# Shaping a minibinder against ArsD

Our target is the arsenite efflux transporter metallochaperone ArsD, from Bacillota: MMKIEIYEPAMCCSTGVCGANVDKELLRISTIVDKLQGKGIDIERFNLSSTPSAFVNNAEVARLLVGGKQILPITLINGKVVKTAGYPTDLEINELIGE

Our starting minibinder has 93 residues: GKVLEKFKDSPQFKVLKIIMKFLEEEAKEHGVDEKEIEALTDEFDNKAEKAVKKYEKGKPNKDGRKKVIKKLMKAMDRFAKKIKRLIKEAKKQ

The predicted pose of the binder on its target:
């Protein structure tokens, strides 16, 4: 079974709606994550301002983070890094899950 | 301080310090008052000092060192949550 993990930069909320501001990229990724979870896909999001201990406990993420916070977000599939410094696009996600 | 010297070679502690620095920078960038950030940093330092003192009074071993690191991780998670709340409040202004 495939497991997808997204380690994200610090943010006030993961939905992309934080007070009066709307972050379209966070809305996009939140929508896709909800859709995939509804299909039973094991996908988790970790936020630096919510669960920073998760970043320390993942050796690959911790190693990359030493080089600077600009490496975030980081996406892993089955523990292997597949994307850094950006969220995957909808097309990239479809390719990673085999459409 | 003294916590840094005792655990400075720990890979987990090194990454923890880097993450706390990133969170402080993020808070400053979003207009959080530096005095509030300092207060949270002091709170973390106090918890870290207590955890190290408890380790020093017990029998030092691998389990004791791991327990200190876990306590520091929990304190970091609490620090992060408070930073997040302050950022959210600054954006609602």
């Amino acid at each position: 079974m495939m497991k997808i993990e997204i380690y994200e930069p610090a943010m006030c909320c993961s939905t992309g709606v934080c007070g009066a501001n709307v972050d379209k990229e966070l809305l996009r990724i939140s929508t896709i994550v909800d859709k995939l979870q509804g299909k039973g896909i094991d996908i988790e999001r970790f936020n630096l301002s919510s669960t920073p201990s998760a970043f320390v406990n993942n050796a690959e993420v911790a190693r990359l983070l030493v080089g600077g916070k600009q490496i975030l977000p980081i996406t892993l599939i089955n523990g292997k890094v597949v994307k850094t410094a950006g969220y995957p696009t909808d097309l990239e996600i479809n390719e990673l899950i085999g459409e | 301080g003294k916590v840094l010297e005792k655990f400075k070679d720990s890979p987990q502690f090194k990454v923890l310090k880097i993450i706390m620095k990133f969170l402080e920078e993020e808070a400053k960038e979003h207009g959080v008052d530096e005095k509030e950030i300092e207060a949270l940093t002091d709170e973390f330092d106090n918890k870290a000092e207590k955890a190290v003192k408890k380790y020093e009074k017990g029998k030092p071993n691998k389990d004791g060192r791991k327990k200190v690191i876990k306590k520091l991780m929990k304190a970091m998670d609490r620090f992060a949550k408070k930073i997040k709340r302050l950022i959210k409040e600054a954006k609602k202004q």

Let's look at the site. The target offers a loop carrying A10, M11 and C12, a stretch from L48 to N57 that runs from loop into helix, and a largely nonpolar patch around A62, L65 and V66, with G68 and K69 at its edge. The binder meets these with helices 2 and 4. Every structure and outcome you'll hear about comes from computation, and none from an experiment.

## The middle and the ends of the interface

We begin in binder helix 2 with F22->W, and the design ranks about level with the start. Both rings lie against target L48, L65, G68 and K69. Meanwhile binder I19 loses target L65, and binder L23 loses L48 and S49, so the larger ring seems to fit without adding anything.

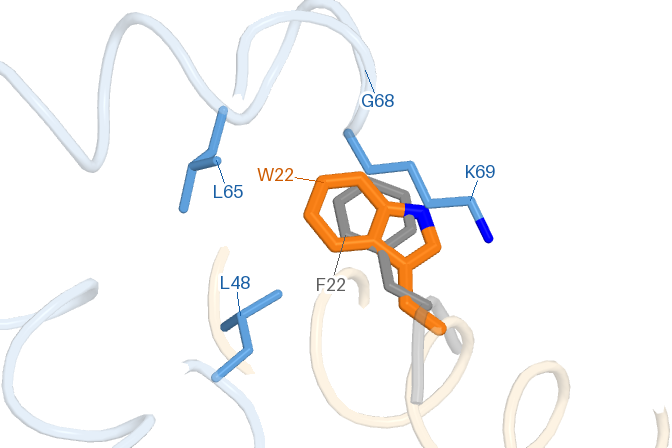
Binder swap F22->W beside target L48, L65, G68 and K69, with the old side chain gray, the new one orange and target residues blue. Dashes in these pictures mark polar contacts in a single prediction; the text follows the consensus of the predictions, so the two can differ.

With V15->A, predicted affinity falls. Alanine still reaches target V56 and A62, and binder M76 gains contact with V56. But alanine has two fewer carbons than valine, and probably fills this nonpolar spot less well. We keep valine.

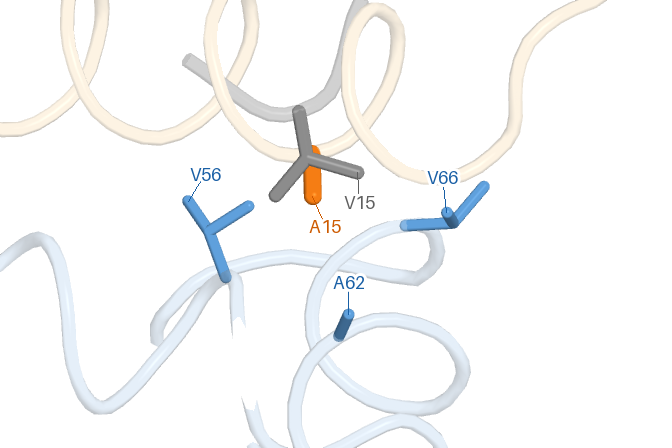
Binder swap V15->A with target V56, A62 and V66.

Over in helix 4, K88->A leaves the ranking about where it was. The lysine rests against target C12 and the alanine has no lasting contact, which suggests this peripheral touch is dispensable.

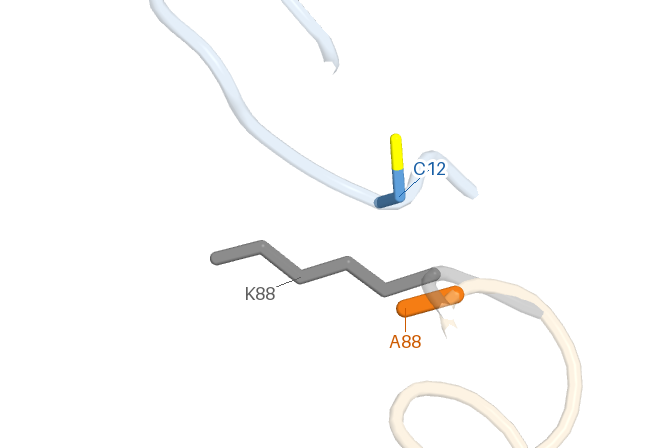
Binder swap K88->A near target C12.

## Around target P52 and the C12 loop

Next comes F13->Y + M76->L, and this design ranks higher. Binder position 13 has no consistent target contact with either ring. At 76, methionine touches target P52 and S53, while leucine touches only P52. Elsewhere, binder I19 gains target F55, binder F22 and L23 lose L65 and S49 respectively, and binder E26 loses its salt bridge to K69.

A branched leucine may sit well against the proline ring, but the swaps arrive together, so we can't credit either alone. Both go forward in the best design so far.

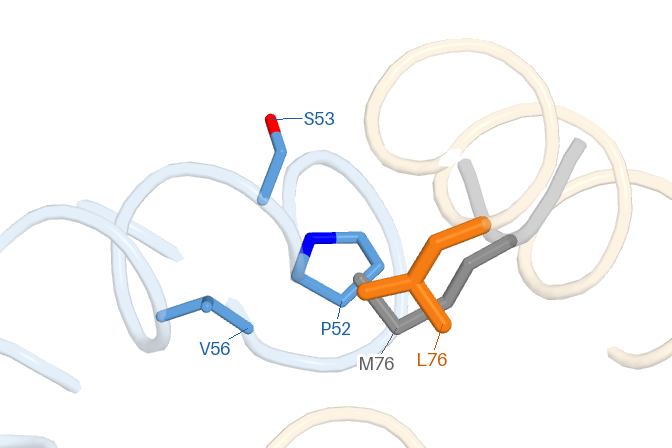
Binder swap M76->L with target P52, S53 and V56.

On that background, E26->F raises predicted affinity. The glutamate, already without its salt bridge, touches only target A10. Phenylalanine spreads across A10, M11 and C12, while binder L23 gains target S49 and P52 and binder K84 gains a contact with S49. Those loop residues are largely nonpolar, so a broad ring plausibly covers them better than a charged carboxylate does. We carry F26 forward too.

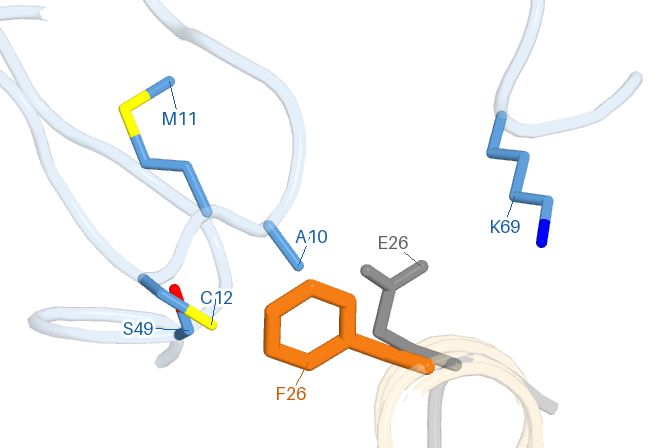
Binder swap E26->F with target A10, M11, C12, S49 and K69.

## The K69 edge and the serine loop

Now take F22->W + K84->R: the ranking holds about steady. Tryptophan has the same partners as phenylalanine. At binder 84, lysine's hydrogen bond to target S50 gives way to one from arginine to the S49 backbone. Binder M73 gains target N57, but binder I18 loses V66, I19 loses F55, and E29 loses its salt bridge to K69.

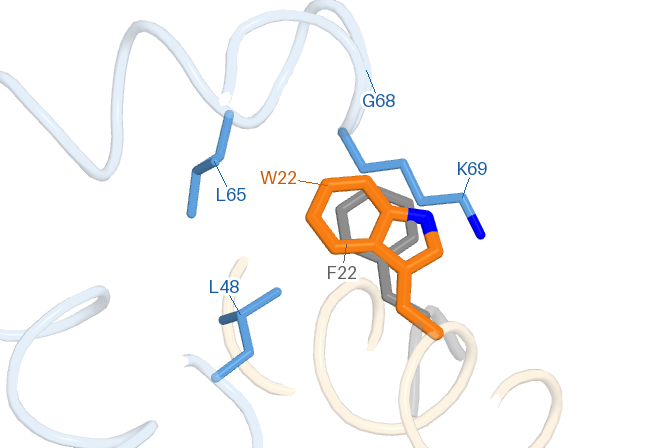
Binder swap F22->W with target L48, L65, G68 and K69.

F22->W by itself also ranks alongside the best design so far. The same gains and losses appear at binder M73, I18, I19 and E29, so we can tie that rearrangement to the tryptophan.

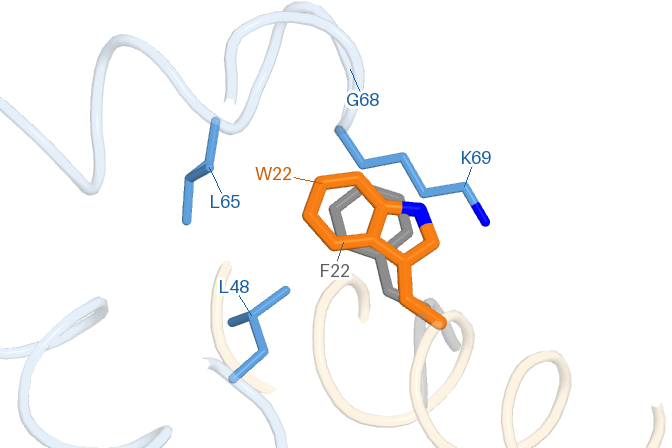
Binder swap F22->W against target L48, L65, G68 and K69.

And K84->R alone? Predicted affinity is essentially unchanged. Again the hydrogen bond moves from target S50 to the S49 backbone. Either long, positively charged donor appears to suit this polar loop, and lysine stays.

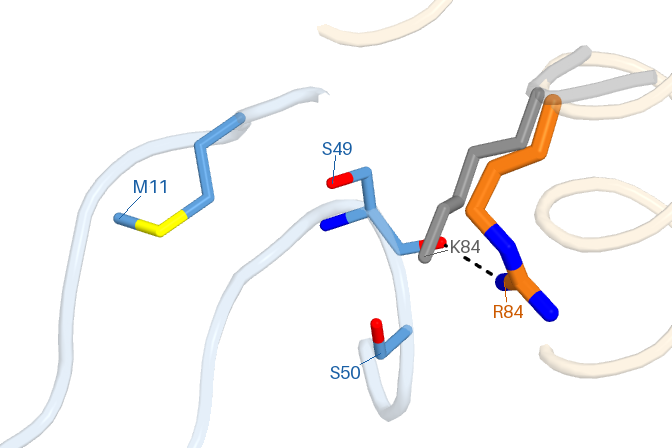
Binder swap K84->R with target M11, S49 and S50.

## Beside the hydrophobic patch

R65->I, in binder helix 4, makes no real difference to the ranking. Neither side chain keeps contact with the target, so trading a charge for a hydrocarbon has little to act on at the interface.

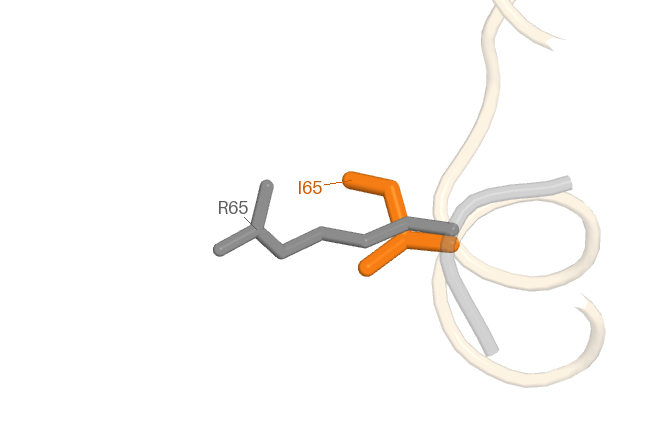
Binder swap R65->I, with no target residue close enough to draw.

With I18->L, predicted affinity stays put. Both isomers lean on target V66, and the position of the branch doesn't seem to matter.

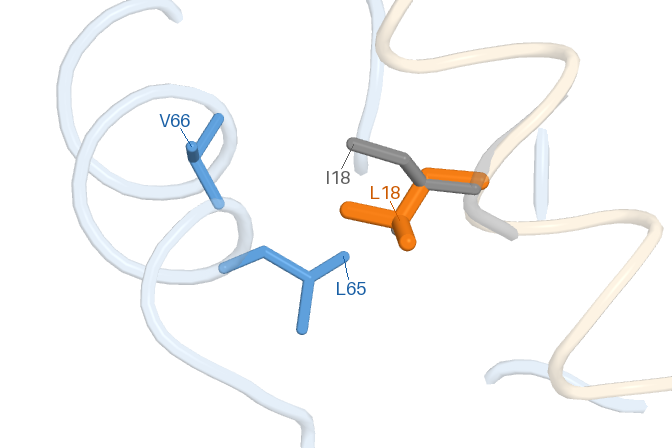
Binder swap I18->L with target L65 and V66.

The design with I18->L + M73->E comes out about even with the best so far. Leucine again meets target V66. Glutamate keeps methionine's contacts with target S53 and V56 and adds a hydrogen bond to N57, while binder E29 loses its salt bridge to K69. A new hydrogen bond need not pay off, perhaps because the carboxylate must shed water to make it.

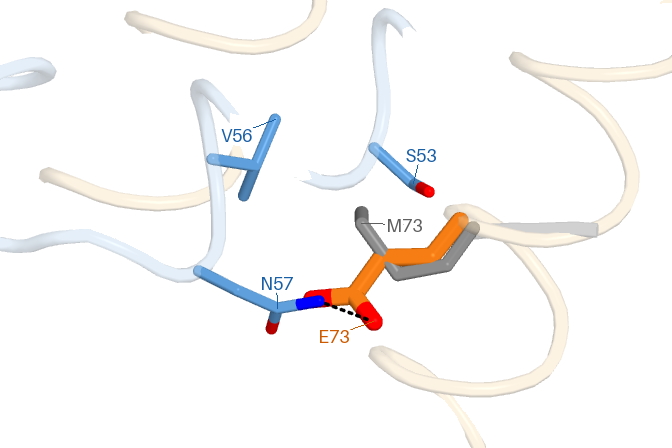
Binder swap M73->E with target S53, V56 and N57.

## From the C12 loop to S53

Back at the loop, F26->M ranks lower. Methionine keeps target A10 and M11, but touches S49 in place of C12. Binder L23 also loses target L48 and P52, and binder I19 loses F55. Being nonpolar is apparently not enough: the flat, rigid ring may both cover the loop and help seat its neighbours. Phenylalanine stays.

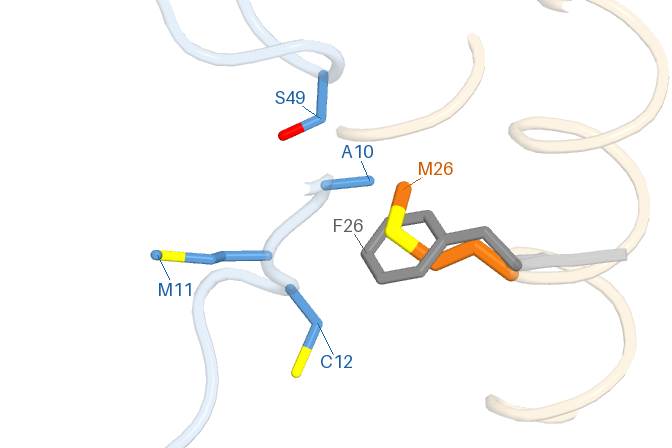
Binder swap F26->M with target A10, M11, C12 and S49.

For K17->R + F22->W, the ranking hardly moves. Binder position 17 makes no lasting target contact with either side chain, and tryptophan brings the same rearrangement we saw when it came alone on this background.

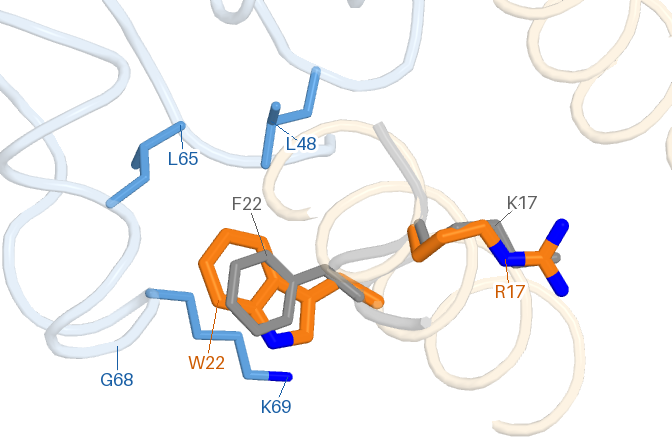
Binder swaps K17->R + F22->W with target L48, L65, G68 and K69.

With F26->M + D77->T, predicted affinity falls sharply. Methionine now reaches only target A10 and M11, and binder L23 again loses L48 and P52. Binder D77 sits against target P52 and S53, hydrogen bonding to both the backbone and side chain of S53; threonine merely grazes those residues.

This drop exceeds that of F26->M alone, which points to an added cost from D77->T. Threonine's short, branched side chain probably cannot reproduce the carboxylate's hydrogen bonds. Neither swap is kept.

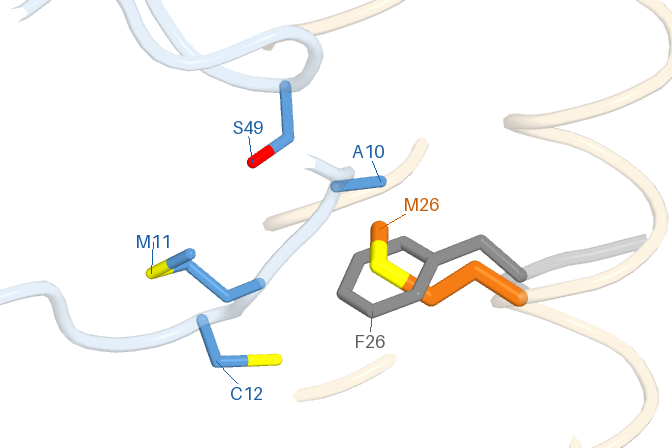
Binder swap F26->M near target A10, M11, C12 and S49.

## The rim of the site

I18->V ranks much the same as the best design so far. The shorter valine gives up target V66 and only brushes L65, while binder I19 loses F55. Evidently the predictions can tolerate those losses.

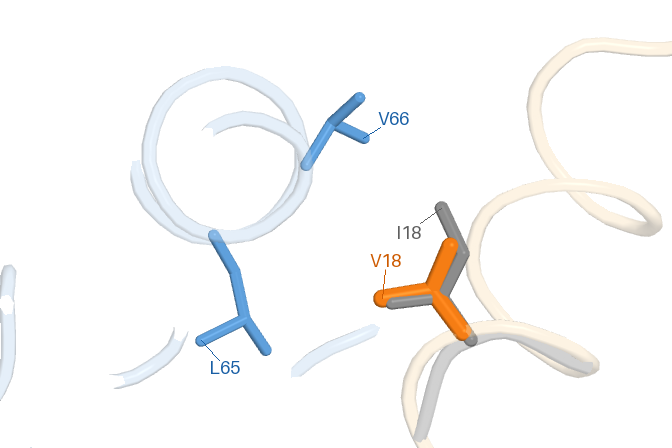
Binder swap I18->V with target L65 and V66.

K81->N leaves predicted affinity about unchanged. Lysine skims target S49, and asparagine skims S49 and S50, so neither seems to contribute much.

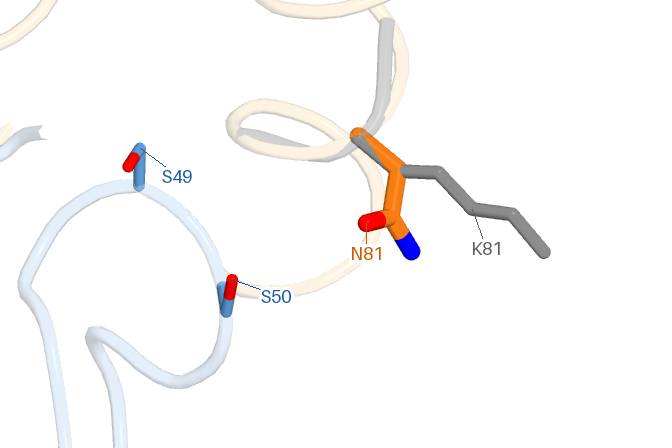
Binder swap K81->N with target S49 and S50.

## What this surface asks for

The best design overall carries F13->Y + E26->F + M76->L. It ranks far higher than the start, with a confidently predicted interface: GKVLEKFKDSPQYKVLKIIMKFLEEFAKEHGVDEKEIEALTDEFDNKAEKAVKKYEKGKPNKDGRKKVIKKLMKALDRFAKKIKRLIKEAKKQ

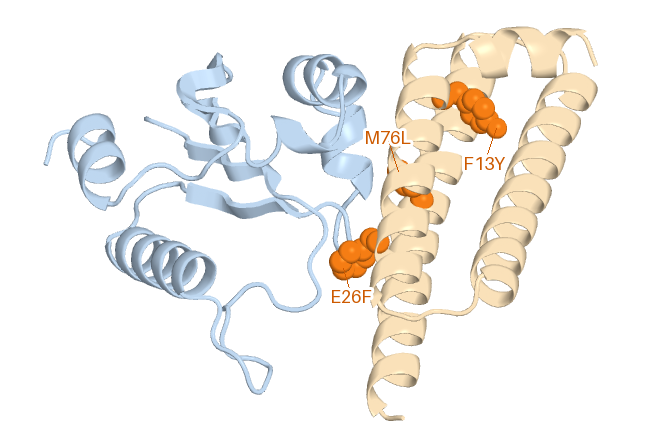
The whole final complex, with the target pale blue, the binder pale orange and side chains that differ from the start as orange spheres.

So what do the predictions favor? On binder helix 2, they favor a nonpolar face. That means valine over alanine at 15, against target V56 and A62, and an aromatic ring at 22, where tryptophan offers no advantage. Above all, it means phenylalanine at 26, across target A10, M11 and C12. Binder I19 and L23 complete this face around target L48, H30 touches C12, and E25 and E29 pair with K69, though those residues were never swapped.

On helix 4, they favor keeping aspartate at 77 to hydrogen bond with target S53. Beside it, binder L76 and A80 meet target P52, although leucine's benefit is never separated from that of Y13. Lysine or arginine serves at 84, while binder positions 18, 73, 81 and 88 tolerate the swaps tried.

What they disfavor is shrinking V15, putting glutamate or methionine in place of F26, and, at least alongside M26, trading D77 for threonine.